Mutating a nanobody against an Lrp/AsnC ligand binding domain

The binder covers a surface made of a helical stretch, a neighbouring strand and nearby loops on an Lrp/AsnC ligand binding domain-containing protein from Rhodobacterales. Every structure here is a prediction, and every verdict on binding is computed rather than measured.

Target, possibly one domain of the protein: MSTCVFIQIRCKPGTTYRVAEEIALRELHSELYSTSGDFDLLMKVYIPGGEDVGKYINDRLLDIDGIERSLTTMTYKVF

Starting nanobody: DVQLVESGGGLVQPGGSLRLSCAYSGSTSSVKAVDWYRQAPGKERELVAGIILKGGGSADSTNYADSVKGRFTISRDSAKNTVYLQMNSLKPEDTAVYYCNARTVTGLELDSYWGQGTQVTVSS

Co-folded model of the target and the binder:
Amino acid sequence: MSTCVFIQIRCKPGTTYRVAEEIALRELHSELYSTSGDFDLLMKVYIPGGEDVGKYINDRLLDIDGIERSLTTMTYKVF
Amino acid sequence: DVQLVESGGGLVQPGGSLRLSCAYSGSTSSVKAVDWYRQAPGKERELVAGIILKGGGSADSTNYADSVKGRFTISRDSAKNTVYLQMNSLKPEDTAVYYCNARTVTGLELDSYWGQGTQVTVSS
Repeated sequence: MSTCVFIQIRCKPGTTYRVAEEIALRELHSELYSTSGDFDLLMKVYIPGGEDVGKYINDRLLDIDGIERSLTTMTYKVF
Repeated sequence: DVQLVESGGGLVQPGGSLRLSCAYSGSTSSVKAVDWYRQAPGKERELVAGIILKGGGSADSTNYADSVKGRFTISRDSAKNTVYLQMNSLKPEDTAVYYCNARTVTGLELDSYWGQGTQVTVSS
């Protein structure tokens, strides 16, 4: 059973396109959007059952250059 | 929070060497990677080198921009919470303000923190 999470990513100036391209190349996401507001990208990810969510995400984002900040939001119920 | 202080910049002739230091303090256990960026006048800040800090006896992972491979070496001293950039065979094109950037992991959050920069000038 997988867990669905949403990740907001703020990119360093001028890096948003490169960050999005790297996410796509690594096939990290099920969905990826550019967004307005304080963050630049919104990513939907399914995490395999039994994984530490924080570790799983951070291990896969840490080596992507250009990320200023990311926040992972857990989900619990689909309506 | 993490604070970073760069040092070691200066004026050097082409072909010379400098070693930059990035000392970080504060919530140092959260620091998982440190990168060096540089920004030349009129240009965008660009990645120079990065190091991912591995624990448990694993070797750190490093990466370099193509323009500096073979000339620059990134390293760290975990006992001092300091990352170094050894710059050899310096060229006028390496003239820039050099910034270190610490990337941190706390729970479900990645963040980054910047130093104020150190000037490197390569000129005859």

Numbering runs sequentially along each chain, not by an antibody scheme. The nanobody's CDR3 pairs its backbone with the target strand at Glu68, Ser70 and Thr72, and reaches target Asn58 and Leu62 on the helical side. Every mutation is in the binder, and each trial is compared with the incumbent, the best design so far.

Trial 1. Is L108M + S112D predicted to help or harm binding?

Result: It is predicted to harm binding greatly, and no reliable complex emerges. In CDR3, Leu108 rests against target Val53, Thr72 and Met74, while Ser112 hydrogen-bonds to target Glu68. Aspartate might repel that glutamate, but the two mutations cannot be separated.

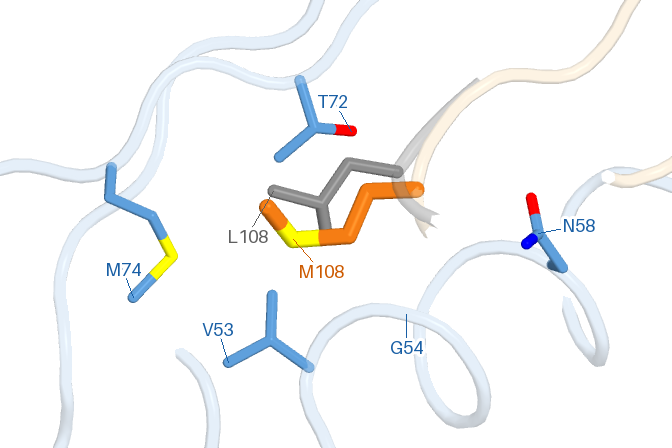
L108M near target Val53, Thr72 and Met74, with the old side chain gray, the new one orange and target residues blue. Here and below, any dashes link polar atoms that lie close in one sampled model; the description keeps to bonds found in a majority of the models.

Trial 2. What is the expected affinity change for D111E?

Result: None to speak of is expected, so the incumbent stays. The longer CDR3 acid keeps the salt bridge to target Arg69, although binder Leu110 loses side-chain contacts. Either acid seems to serve.

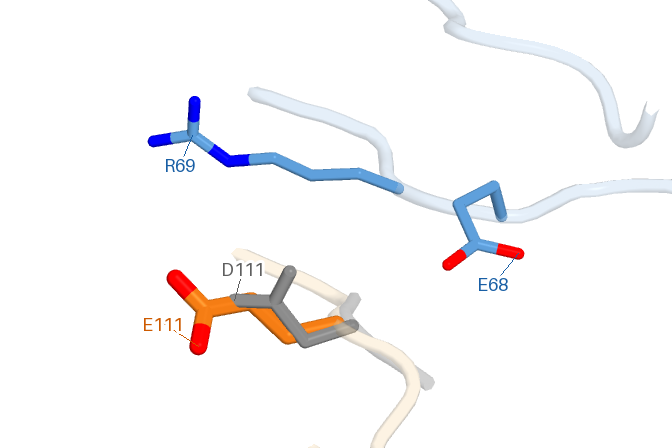
D111E beside target Glu68 and Arg69.

Trial 3. Does L110F make the modelled association less stable?

Result: Yes, modelled stability falls, and the binder's placement becomes uncertain. Leu110 of CDR3 nestles among target Asn58, Leu61 and Ser70, a space that may be too tight for a rigid ring.

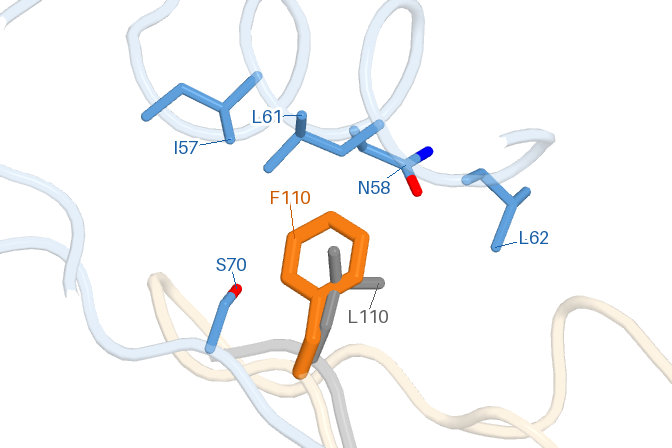
L110F among target Asn58, Leu61, Leu62 and Ser70.

Trial 4. Does R103D + D111E help or harm predicted binding?

Result: Predicted binding suffers badly, with no dependable pose. Arg103 of CDR3 touches target Leu62 and hydrogen-bonds to its backbone. Since D111E alone is neutral, suspicion falls on Asp103, which brings negative charge toward target Asp63, Asp65 and Glu68.

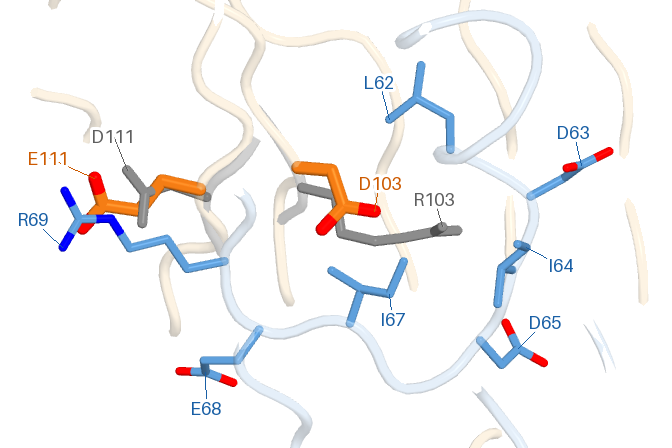
R103D + D111E with target Leu62, Asp65, Glu68 and Arg69.

Trial 5. How is affinity expected to change with L108P + D111E?

Result: A decrease is expected. Glu111 again keeps its salt bridge, making proline the likelier cause. Pro108 retains the backbone hydrogen bond to target Thr72 but trades Val53 and Met74 for Leu71, probably lacking leucine's reach. Binder Leu110 also loses some packing.

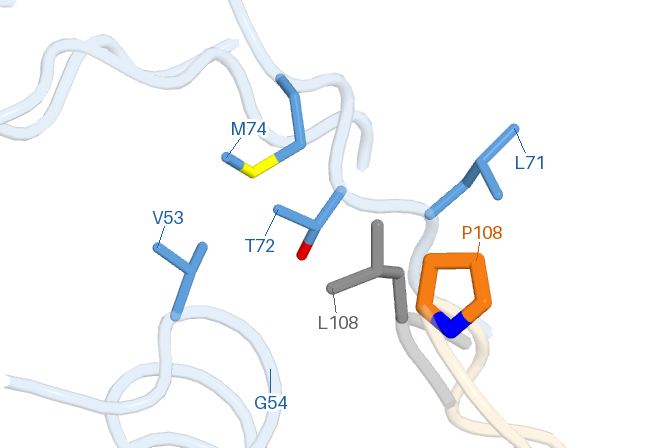
L108P near target Val53, Leu71, Thr72 and Met74.

Trial 6. Is the association predicted to be less stable with L110P?

Result: Yes, it is predicted to be far less stable, and the complex cannot be placed with confidence. Leu110 pairs its backbone with target Ser70. Proline has no amide hydrogen and a shorter reach, so it may spoil both pairing and packing.

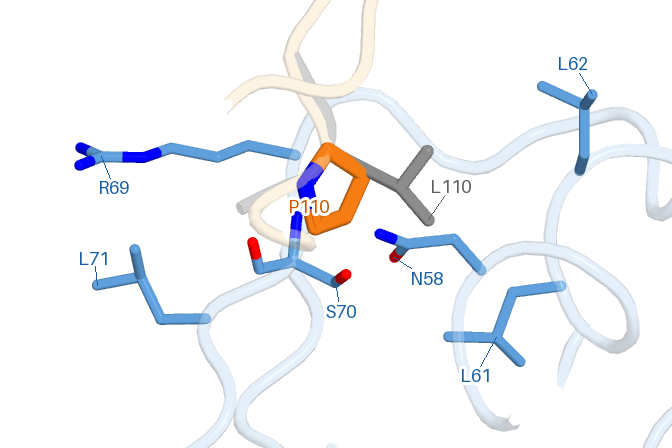
L110P laid onto the earlier pose, near target Asn58, Leu61 and Ser70.

Trial 7. Should V105H + L108I help or harm binding in the model?

Result: Modelled binding is harmed severely, leaving no trustworthy arrangement. Val105 of CDR3 leans on target Asn58, where histidine may be too bulky. Isoleucine, branching close to the backbone, may also fit poorly by target Thr72 and Met74. Either could be responsible.

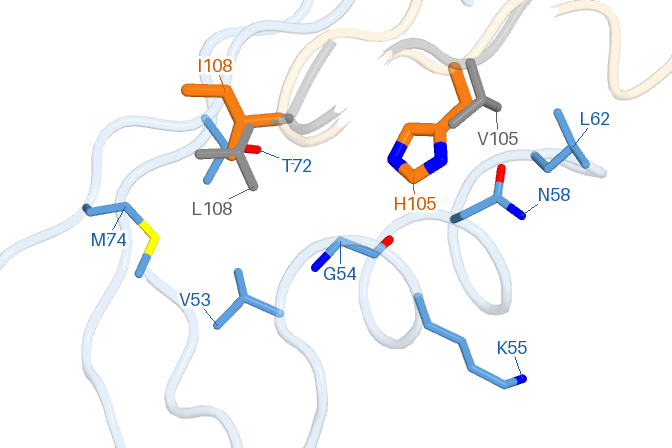
V105H + L108I with target Val53, Asn58, Thr72 and Met74.

Trial 8. What affinity change is expected from S112H?

Result: A large decrease is expected, and the docking is unreliable. Ser112 hydrogen-bonds to both the backbone and side chain of target Glu68. That close fit probably suits a small hydroxyl better than an imidazole ring.

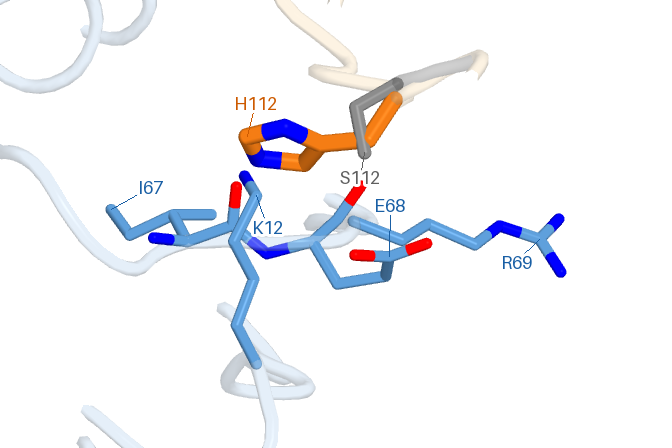
S112H laid onto the earlier pose, near target Lys12 and Glu68.

Trial 9. Does A33V make the computed association less stable?

Result: Yes, computed stability drops. Ala33 in CDR1 only grazes target Leu62, whereas valine makes firm contact. Binder Tyr37 and Arg103 gain hydrogen bonds to the target backbone, but Ile52 leaves target Asp63 and Trp114 loses its bond to target Glu68. These mixed changes offer no clear explanation.

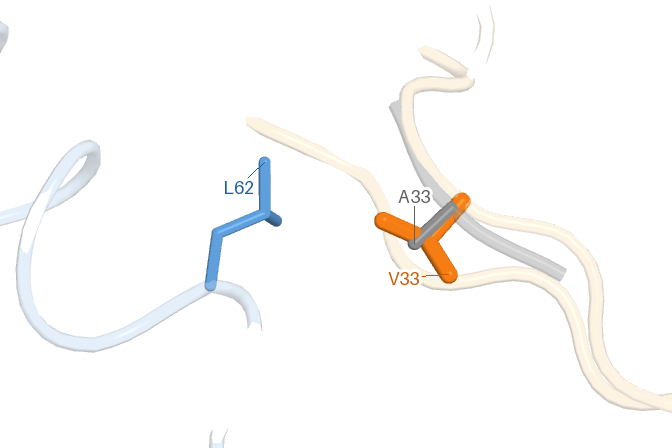
A33V beside target Leu62.

Trial 10. Is A33R predicted to help or harm binding?

Result: It is predicted to help, and becomes the incumbent. Arg33 lies against target Leu62, hydrogen-bonds to its backbone and forms a salt bridge with target Asp65. Binder Asp35 no longer sits close to that like-charged aspartate. Length and positive charge seem to supply what alanine and valine cannot. Elsewhere, binder Asn101 loses its bond to target Lys12, and Arg103 now lies near that lysine.

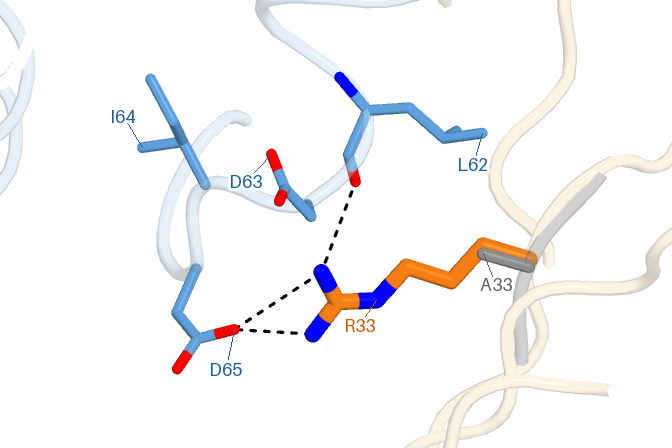
A33R with target Leu62, Asp63, Ile64 and Asp65.

Trial 11. What is the expected affinity change for I52R + V105A?

Result: An increase is expected, and both mutations are carried forward. In CDR2, Ile52 merely touches target Asp63. Arginine forms salt bridges with Asp59 and Asp63, hydrogen-bonds to the Asp59 backbone and contacts Leu62. Ala105 still meets target Asn58, binder Leu110 gains packing, and Asn101 recovers its bond to target Lys12. Charge pairing is a plausible cause, though neither mutation is tested alone.

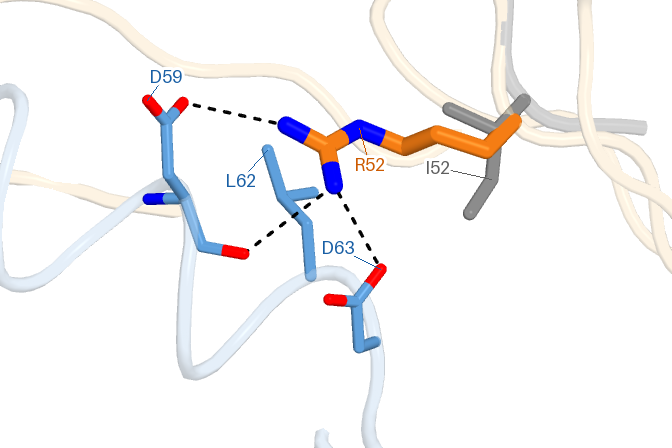
I52R with target Asp59, Leu62 and Asp63.

Trial 12. Does R103L make the modelled association less stable?

Result: No, the modelled association becomes much more stable, giving a new incumbent. Arg103 hydrogen-bonds to the backbone of target Leu61, Leu62 and Ile64, but sits near positively charged Lys12. Leucine gives up those bonds and keeps the Leu62 contact. Removing repulsion and the cost of burying a charge probably outweighs the loss. Binder Arg33 also settles against target Asp65, and Trp114 gains a hydrogen bond to target Glu68.

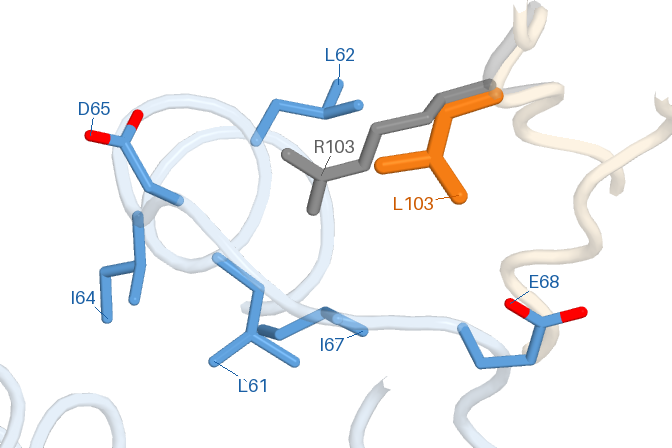
R103L with target Leu61, Leu62, Ile64 and Ile67.

Trial 13. Does L103F help or harm predicted binding?

Result: It harms predicted binding. The ring extends beyond target Leu62 to Ile67 and Glu68, but binder Ser112 loses its backbone pairing with Glu68, and Arg33 its packing against target Asp65. The extra bulk apparently crowds its neighbours.

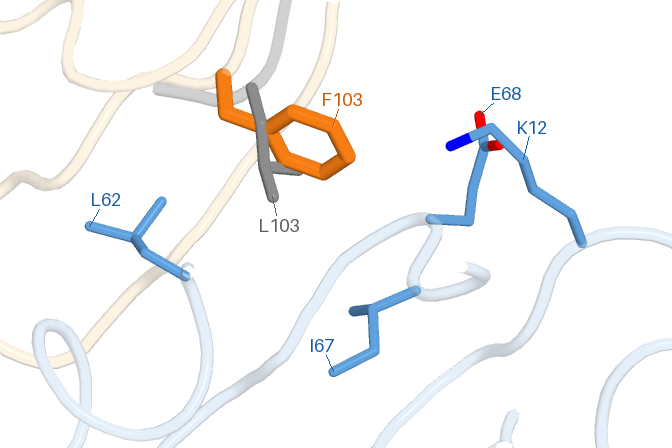
L103F with target Lys12, Leu62, Ile67 and Glu68.

Trial 14. How is affinity expected to change with G57S?

Result: Essentially no change is expected, and the incumbent stands. Neither glycine nor serine at this CDR2 position makes lasting contact with the target.

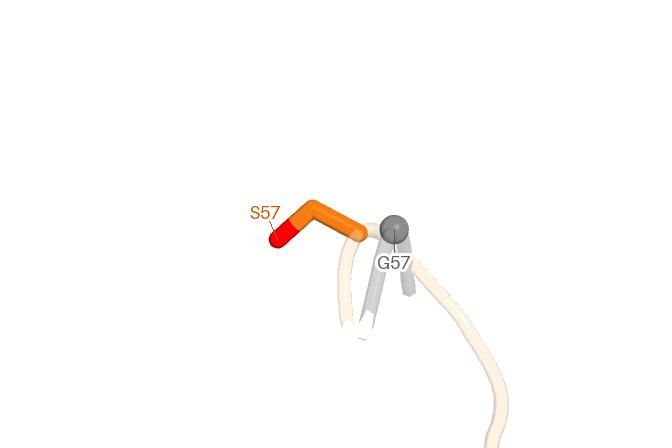
G57S, with no target residue close enough to be drawn.

Trial 15. Is the association predicted to be less stable with R33N?

Result: Yes, predicted stability falls sharply. Asparagine keeps the hydrogen bond to the backbone of target Leu62, but loses the packing, the Ile64 backbone bond and the Asp65 salt bridge. Binder Arg52 takes up Asp65 while giving up its Asp59 salt bridge and Leu62 contact. One arginine seemingly cannot cover the whole acidic patch.

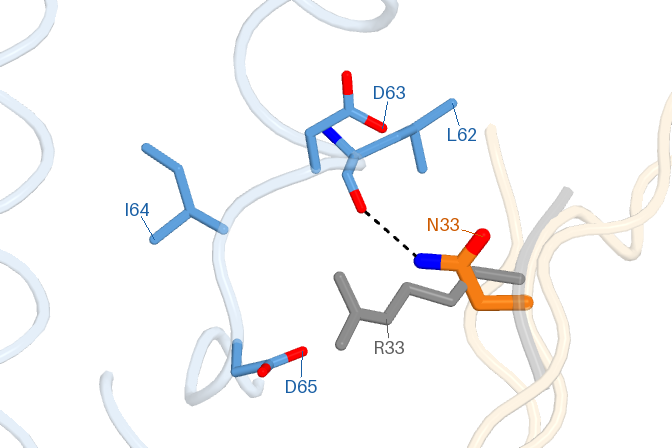
R33N with target Leu62, Ile64 and Asp65.

Trial 16. Should G107Y + L108H help or harm binding in the model?

Result: Modelled binding is harmed. In CDR3, Tyr107 reaches target Gly54, and glycine's backbone bond to target Asn58 passes to binder Thr106. His108 keeps the backbone pairing with target Thr72 and the Met74 contact, but no longer packs against Thr72. A shifted loop or the more polar residue at 108 could be to blame.

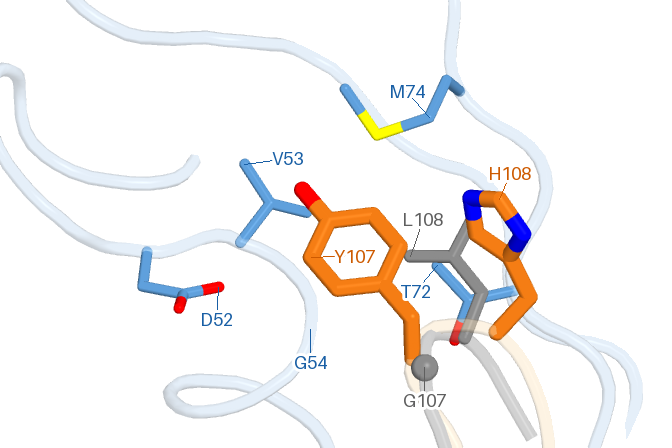
G107Y + L108H with target Gly54, Thr72 and Met74.

Trial 17. What affinity change is expected from N101Q + A105Q?

Result: A large decrease is expected. Asn101 in CDR3 hydrogen-bonds to target Lys12, which the longer glutamine only brushes. Gln105 still touches target Asn58, but binder Gly107 loses its bond there, and binder Asn63 its bond to target Asp65. Minor packing gains elsewhere seem not to compensate, and neither mutation is isolated.

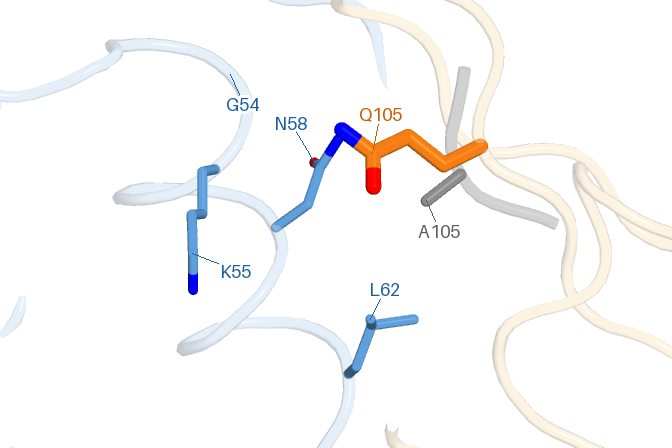
A105Q near target Gly54, Lys55, Asn58 and Leu62.

The best design is the incumbent from trial 12, carrying A33R + I52R + R103L + V105A. It has a confidently modelled interface and is predicted to bind far better than the start.

Final nanobody: DVQLVESGGGLVQPGGSLRLSCAYSGSTSSVKRVDWYRQAPGKERELVAGIRLKGGGSADSTNYADSVKGRFTISRDSAKNTVYLQMNSLKPEDTAVYYCNALTATGLELDSYWGQGTQVTVSS

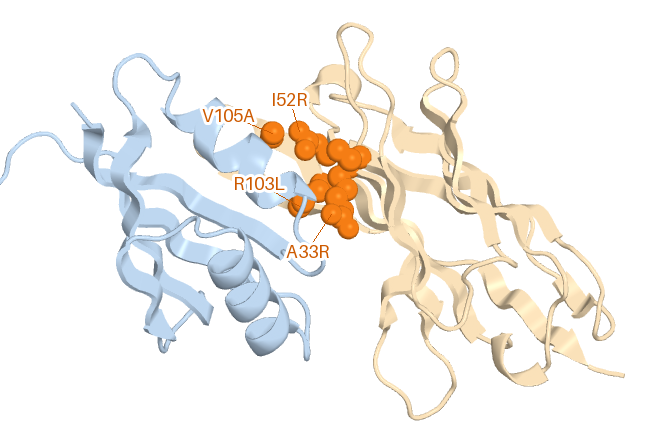
The final complex, with the target pale blue, the binder pale orange and side chains that differ from the start as orange spheres.

Against this target, the predictions favor long, positive side chains facing Asp59, Asp63 and Asp65: arginine at binder position 33 and, on less direct evidence, at 52. At 103, between target Leu62 and Lys12, they prefer leucine to a charged or aromatic residue.

They also favor preserving CDR3's backbone pairing with the target strand, with leucine at 108 and 110, serine at 112 and either acid at 111 facing target Arg69. Asn101, a small residue at 105 and Gly107 appear worth keeping, although they are only changed in pairs. The changes to avoid are proline in the paired stretch, rings at 110 or 112, short neutral replacements for Arg33 and added negative charge near the target's acidic residues.